# Reading a Binder Interface on a VOC Family Protein, One Edit at a Time

The target is a bacterial protein of the VOC (vicinal oxygen chelate) family, a group that includes many metal-dependent enzymes. The sequence shown may be one domain of it.

Target sequence: MFDNRKRYLKRGDTMLKSTVPYLFFNGQCKDALAFYSKVLNGEIKDTMTYGEANESVADDPNRIIHAQLEVDGNLFMLSDIPKDDDTMLQDRNVYICFRI

The binder is a 79-residue miniprotein. Structures and binding outcomes alike are computed by a model, not measured in a laboratory.

Starting binder sequence: EYKDLVFNIRSEKDLDLAYDMIDAVKNDDEDAIKKVLKKSGASDSDIKYVIEKYRKAKKKGGQLIFDNPSKLMFHYISN

The two are predicted to dock like this:
């Protein structure tokens, strides 16, 4: 018994509060955040490292686990992948945050 | 109070599974979460790990960040 109505209607039935671009870097997040904040006159709203979050998955605890930048009311999220992996972001480095 | 789910969407199938996960989380339906993860190819151990992180995020808020709908990369709790 497969109900295709759920698949057929799913995207139209789900209400999101917002969607936010989530930019991933391979260790350059701190530099990118500083640059975008300066050139876009943005406000850095939240910054945390893997070390501060007590997340031991990262090779370098100074890598950014999460950061937020607000530019004229527009929110962006940024992070470093936890391990140095040149191949992980080769396909895609922009994720989508669904706020529900 | 936000619930944040972050996905790497590489295909329409990924998007469908991401919306399945969004619906399961909105309904606080752990069995549905497990079903989405299993359909997405997650192992039993990965499913157990995601459920533990989901329960933690539900209590304090935070983000579950997936490389794809099946693989949790990490969990972040904001204050």
């Amino acid at each position: 018994m497969f109900d295709n109505r759920k698949r057929y209607l799913k995207r139209g039935d789900t209400m999101l509060k917002s969607t936010v671009p989530y930019l991933f870097f391979n260790g350059q997040c701190k530099d990118a955040l500083a640059f975008y904040s300066k050139v876009l006159n943005g406000e850095i709203k939240d910054t945390m490292t893997y070390g501060e979050a007590n997340e031991s998955v990262a090779d370098d605890p100074n890598r950014i686990i999460h950061a937020q930048l607000e530019v004229d009311g527009n929110l962006f999220m940024l992070s470093d992948i936890p391990k140095d992996d040149d191949t992980m972001l080769q396909d895609r480095n922009v994720y989508i945050c669904f706020r529900i | 109070e936000y619930k944040d789910l972050v996905f790497n969407i590489r295909s329409e199938k990924d998007l469908d599974l991401a919306y399945d996960m969004i619906d399961a989380v909105k309904n606080d339906d752990e069995d549905a979460i497990k079903k989405v993860l299993k359909k997405s190819g997650a192992s039993d151990s990965d499913i157990k790990y995601v459920i533990e992180k989901y329960r933690k995020a539900k209590k304090k808020g935070g983000q579950l960040i997936f490389d794809n709908p099946s693989k949790l990369m990490f969990h972040y709790i904001s204050n």

The site centers on a target strand running from V94 to I100. The binder's strand 1 lies beside it: K3, L5 and F7 form backbone-to-backbone hydrogen bonds with the target's I100, F98 and I96. The binder's helix 1 covers a target stretch from R7 to L16, which is rich in positive charge. Its C-terminal loop reaches greasy target residues such as F24, I65 and M88. A further target loop, D91 to N93, sits near the start of helix 1.

Each design below changes the parent sequence, meaning the best one so far. An edit is carried forward only if it is predicted to beat that parent.

## 1. Position 7

What is the likely effect of F to L at position 7, in strand 1?

Result: Likely a large loss in binding, so the parent sequence stays as it is. In the parent, F7 pairs with the target's I96 through its backbone and rests its side chain against F98. With L7, the model no longer settles on a trustworthy placement, so there are no new contacts to read. Leucine is also greasy, so the loss may reflect its smaller, non-aromatic side chain.

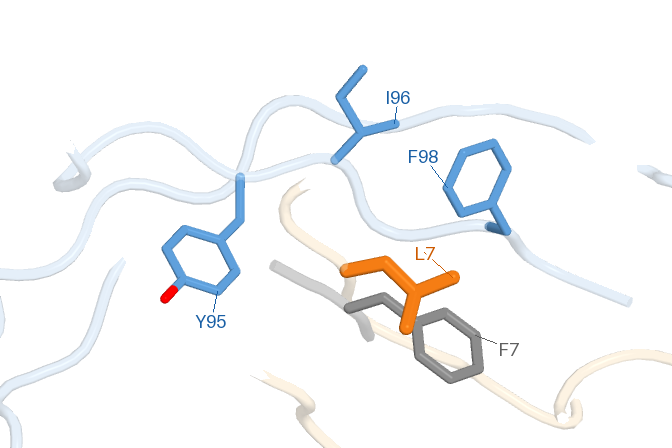
F to L at position 7, near target residues Y95, I96 and F98; the old side chain is gray, the new one orange and the target blue. Throughout, dashed lines are the polar contacts of just the one model drawn; some don't hold up in repeat predictions, and the text doesn't count them.

## 2. Position 26

Does K to G at position 26, on helix 1, damage binding to the target?

Result: It doesn't; predicted binding is about stable, and the edit is not carried forward. K26 hydrogen-bonds to the backbone of the target's M15 and lies against I100. G26 has no side chain to do either, and only grazes T14 and I100. A few contacts elsewhere vanish too, including the salt bridge from R10 to D91. The contacts alone don't explain why this costs so little.

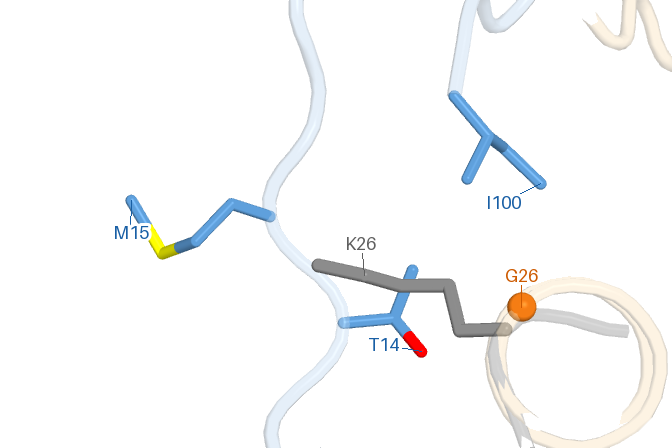
K to G at position 26, with target residues T14, M15 and I100.

## 3. Position 4

Does D to I at position 4, on strand 1, improve, impair or maintain binding?

Result: It is predicted to impair binding, and by a large margin; D4 remains in the parent. D4 makes a salt bridge with the target's R99 and also touches C97. Isoleucine carries no charge to offer that arginine, which may be why the predicted complex loses its confident arrangement.

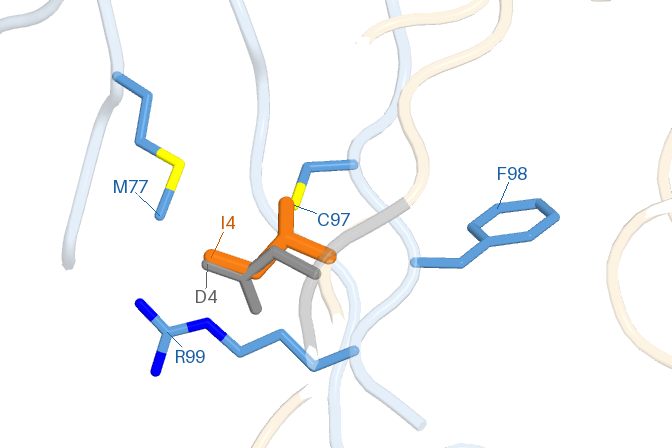
D to I at position 4, with target residues M77, C97, F98 and R99.

## 4. Position 74

Briefly: F to L at position 74, in the C-terminal loop, and binding?

Result: No real effect is predicted, so the parent sequence is unchanged. F74 sits among the target's F24, Y50, I65 and P82, while L74 has no lasting contact with the target. Neighbors shift: M73 now meets I81, H75 meets I65 and I77 meets H66. These new contacts may offset the lost ring, though contacts on helix 1 are lost as well.

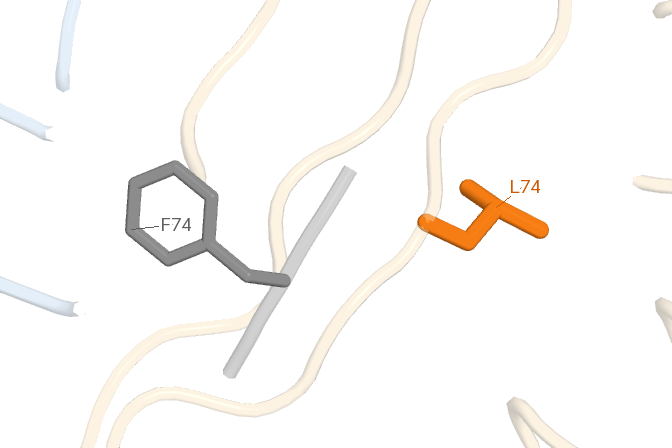
F to L at position 74, with the old binder laid onto the new pose; no target residue is close enough to be drawn.

## 5. Position 19

True or false: the design with Y to E at position 19, on helix 1, would outperform the parent sequence in binding the target?

Result: False; it is predicted to fall far behind, and Y19 stays. Y19 lies over the target's R11, T14 and F98. E19 might have been expected to like the nearby positive charge, yet the model finds no dependable pose. One plausible reason is that a charged side chain is a poor partner for F98.

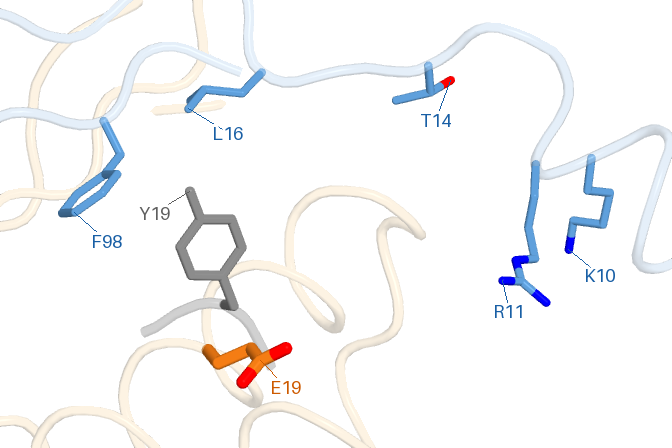
Y to E at position 19, with target residues K10, R11, T14, L16 and F98.

## 6. Position 10

What is the likely effect of R to Y at position 10, in the loop between strand 1 and helix 1?

Result: Likely a gain in binding, and Y10 joins the parent sequence. R10 forms a salt bridge with the target's D91. Y10 gives that up, lies against R92 instead and hydrogen-bonds to the backbone of V94. Nearby, N8 gains hydrogen bonds to R92. Arginine near R92 brings like charges together, whereas an aromatic ring can sit comfortably against it, which may help explain the gain.

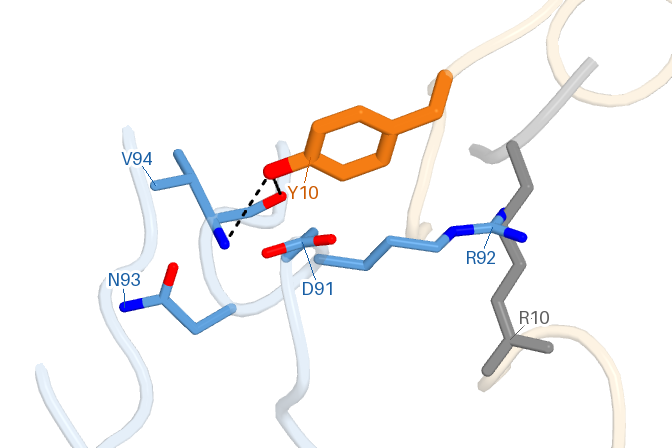
R to Y at position 10, with target residues D91, R92, N93 and V94.

## 7. Position 18

Does A to M at position 18, on helix 1, damage binding to the target?

Result: It does; predicted binding suffers badly, and A18 is kept. A18 makes only light contact with the target's F98. Methionine adds greasy surface, but no confident pose survives in which to use it. The longer side chain may simply be too large for this spot.

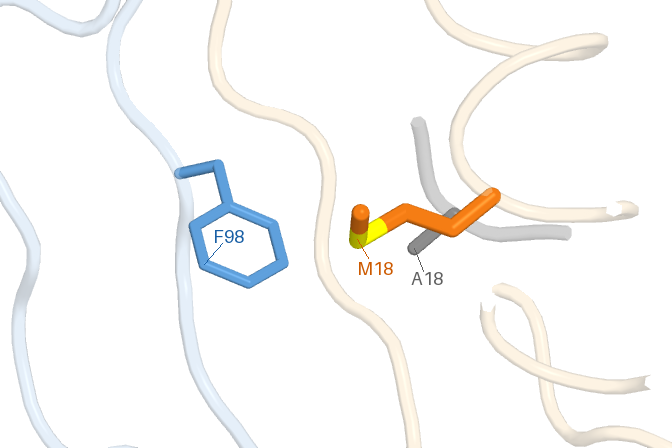
A to M at position 18, with target residue F98.

## 8. Position 15

Does L to W at position 15, near the start of helix 1, improve, impair or maintain binding?

Result: It is predicted to improve binding, and W15 joins Y10 in the parent sequence. L15 rests against the target's R11. W15 reaches R7, L9 and F98 instead, and hydrogen-bonds to the backbone of R7. Around it, Y19 moves onto R7 and L9, and E12 gains a hydrogen bond to Y8. Tryptophan's large aromatic surface, with a polar group on it, probably suits this mixed patch better than leucine does.

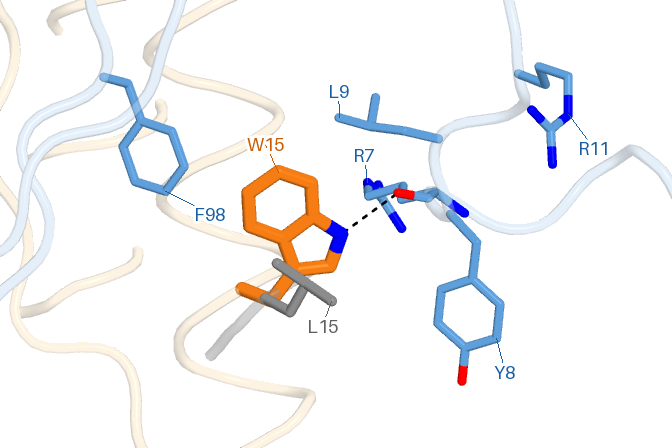
L to W at position 15, with target residues R7, Y8, L9, R11 and F98.

## 9. Position 64

Briefly: L to I at position 64, on strand 2, and binding?

Result: No real effect is predicted, and L64 stays. Neither side chain has a steady contact with the target. The two are also alike in size and greasiness, so a near tie is unsurprising. Small changes elsewhere, such as D67 losing its hydrogen bond to Y95, leave the predicted outcome about where it was.

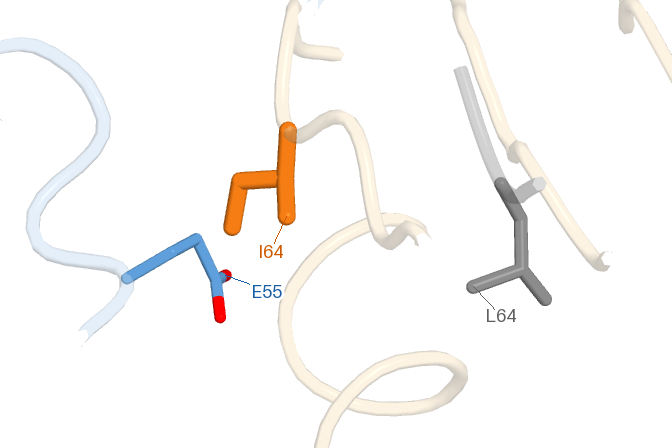
L to I at position 64, with the old binder laid onto the new pose; target residue E55 is drawn.

## 10. Position 10, revisited

True or false: the design with Y to D at position 10 would outperform the parent sequence in binding the target?

Result: False; it is predicted to do far worse, so Y10 remains. D10 does form a salt bridge with the target's R92. But the tyrosine's ring and its hydrogen bond to the backbone of V94 are gone, and N8 loses its hydrogen bonds to the backbone of R92 and V94. The new charge pair apparently doesn't make up for those losses.

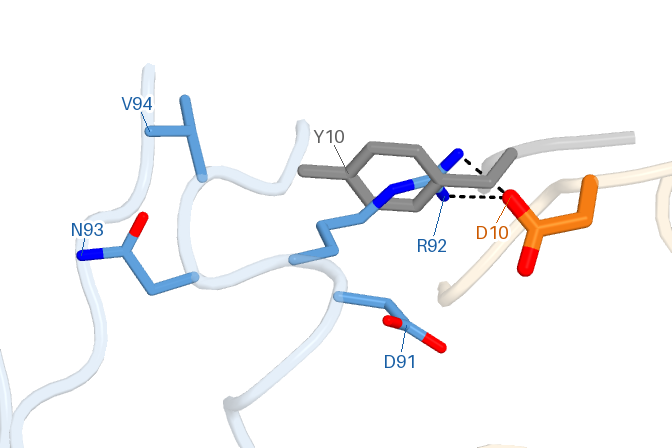
Y to D at position 10, with target residues D91, R92, N93 and V94.

## 11. Position 75

What is the likely effect of H to Y at position 75, in the C-terminal loop?

Result: Likely no real change, and the parent sequence keeps H75. H75 touches the target's F24 and I65 and hydrogen-bonds to the backbone of I65. Y75 only brushes I65, and M73 loses its contact with P82. On paper this is a loss; the contacts don't show why the prediction holds steady.

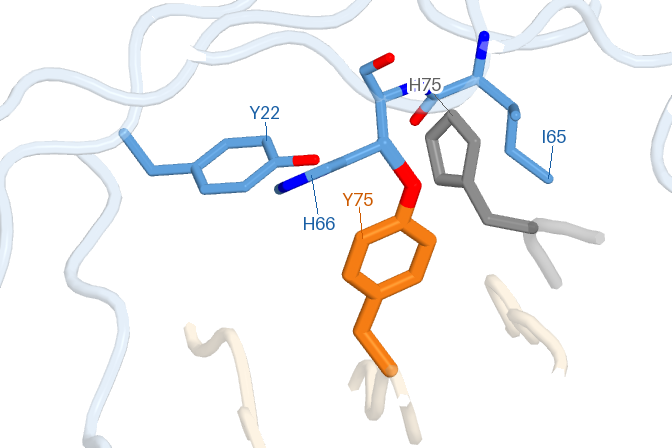
H to Y at position 75, with the old binder laid onto the new pose; target residues Y22, I65 and H66 are drawn.

## 12. Position 10, once more

Does Y to R at position 10, which restores the starting residue, damage binding to the target?

Result: It does; predicted binding suffers, though less than with D10, and Y10 stays. R10 recovers its salt bridge with the target's D91. In exchange, the contact with R92 and the hydrogen bond to V94 disappear, and N8 loses its own bond to V94. As before, placing a positive charge near R92 may be part of the cost.

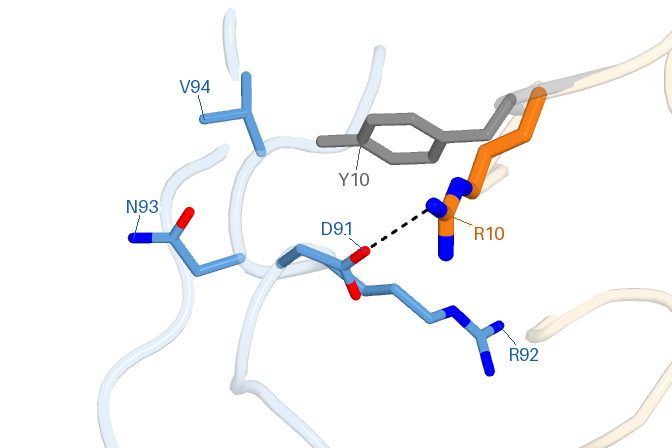
Y to R at position 10, with target residues D91, R92, N93 and V94.

## 13. Position 76

Does Y to N at position 76, in the C-terminal loop, improve, impair or maintain binding?

Result: It is predicted to maintain binding, with no gain to carry forward, so Y76 stays. In the current parent, Y76 only skims the target's M48, A53, E55 and I65. N76 has no steady contact at all. Since so little was there to lose, a near tie makes sense.

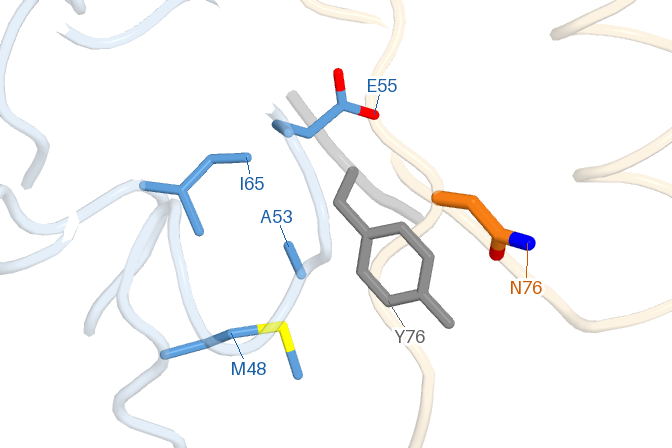
Y to N at position 76, with target residues M48, A53, E55 and I65.

## 14. Positions 6, 68 and 78

Briefly: V to T at position 6 on strand 1, N to G at position 68 and S to F at position 78, both in loops, made together, and binding?

Result: The trio is predicted to improve it, and all three edits enter the parent sequence. T6 keeps the contacts V6 had with the target's Y22, Y95 and C97. G68, like N68, barely meets R92. S78 only grazed M48, and F78 has no steady contact. The contacts don't explain the gain, and it can't be assigned to any one of the three.

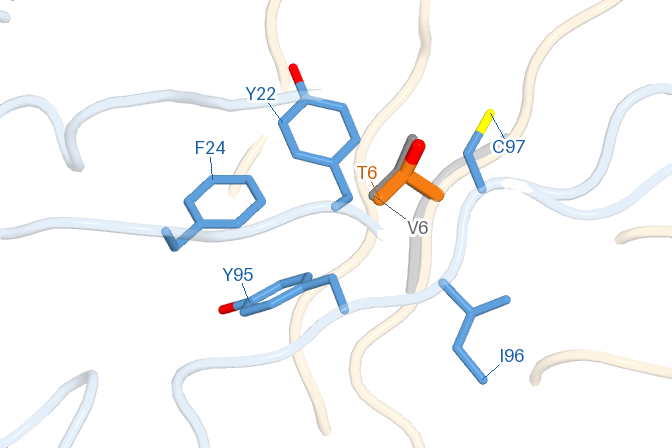
V to T at position 6, with target residues Y22, F24, Y95, I96 and C97.

## 15. Position 6, revisited

True or false: the design with T to M at position 6 would outperform the parent sequence in binding the target?

Result: False; it is predicted to do far worse, and T6 is kept. M6 still touches the target's Y22 and C97 but loses Y95. The changes spread: N8, Y10 and E12 each lose a hydrogen bond to the target, while K71 gains two. Methionine's side chain is longer than that of threonine or valine, which may be the problem here.

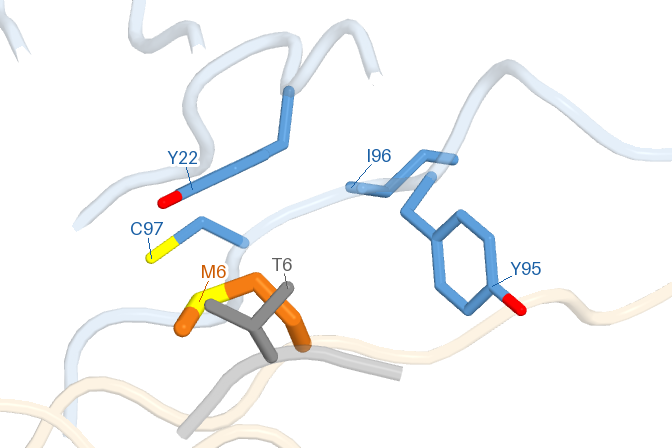
T to M at position 6, with target residues Y22, Y95, I96 and C97.

## 16. Position 8

What is the likely effect of N to V at position 8, at the end of strand 1?

Result: Likely a loss in binding, so N8 stays. N8 hydrogen-bonds to the target's R92, both side chain and backbone, and to the backbone of V94, while also touching Y95. V8 keeps only Y95, and Y10 loses its bond to V94. Valine's side chain can't hydrogen-bond, which probably accounts for much of the loss.

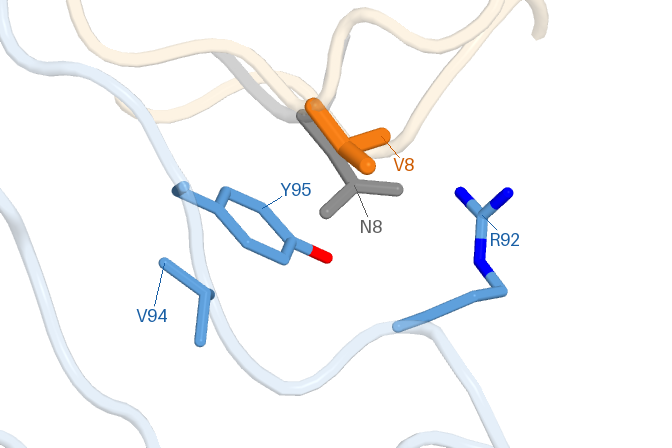
N to V at position 8, with target residues R92, V94 and Y95.

## 17. Position 66

Does F to I at position 66, on strand 2, damage binding to the target?

Result: It doesn't; predicted binding is about stable, and the parent sequence keeps F66. F66 makes only faint contact with the target's Y95, and I66 makes none that lasts. A side chain this marginal to the interface probably has little to lose.

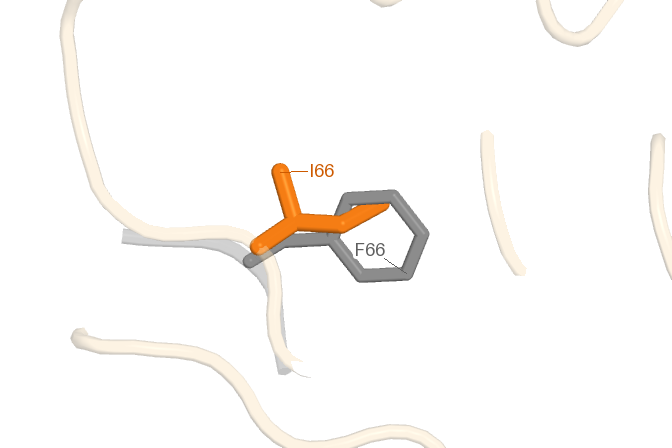
F to I at position 66; no target residue is close enough to be drawn.

## The design that stands at the end

The overall best is the parent left by the triple edit. It differs from the start by V to T at position 6, R to Y at 10, L to W at 15, N to G at 68 and S to F at 78. Its interface is predicted with confidence, and its binding is predicted to be far better than the starting design's.

Final binder sequence: EYKDLTFNIYSEKDWDLAYDMIDAVKNDDEDAIKKVLKKSGASDSDIKYVIEKYRKAKKKGGQLIFDGPSKLMFHYIFN

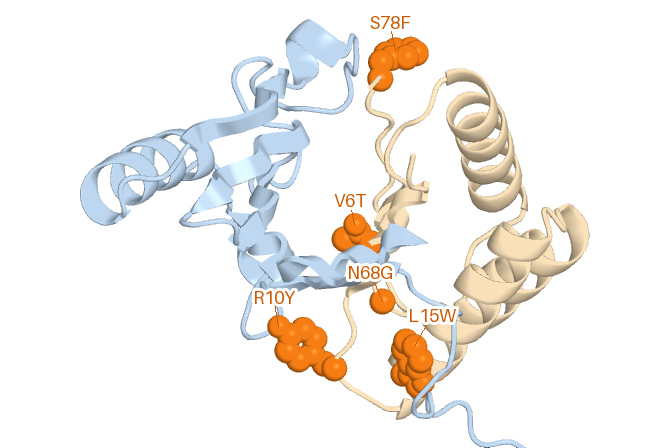
The whole final complex, with the target pale blue, the binder pale orange and the side chains that differ from the start shown as orange spheres.

## What this target wants from a binder

The predictions favor a binder whose strand 1 lies along the target's I96 to I100 and whose helix 1 covers R7 to L16. On the strand, position 4 favors a negative charge facing R99, and position 7 favors phenylalanine against F98. Position 6 accepts threonine but not the longer methionine; whether threonine beats valine there remains open, because that edit came with two others. Position 8 favors a side chain that can hydrogen-bond around R92 and V94.

At position 10, tyrosine is favored over both arginine and aspartate, even though each of those forms a salt bridge. A charge pair gained is therefore no guarantee of better predicted binding. On helix 1, position 15 favors tryptophan over leucine, position 19 favors tyrosine over glutamate, and position 18 favors small alanine over methionine.

Positions 26, 64, 66, 74, 75 and 76 each tolerated the one change tried, so they look like freer places to vary, though other substitutions could behave differently. What to avoid, on these predictions, is a longer side chain at 6 or 18, loss of the aromatic ring at 7 or 19, and loss of the polar side chains at 4 and 8.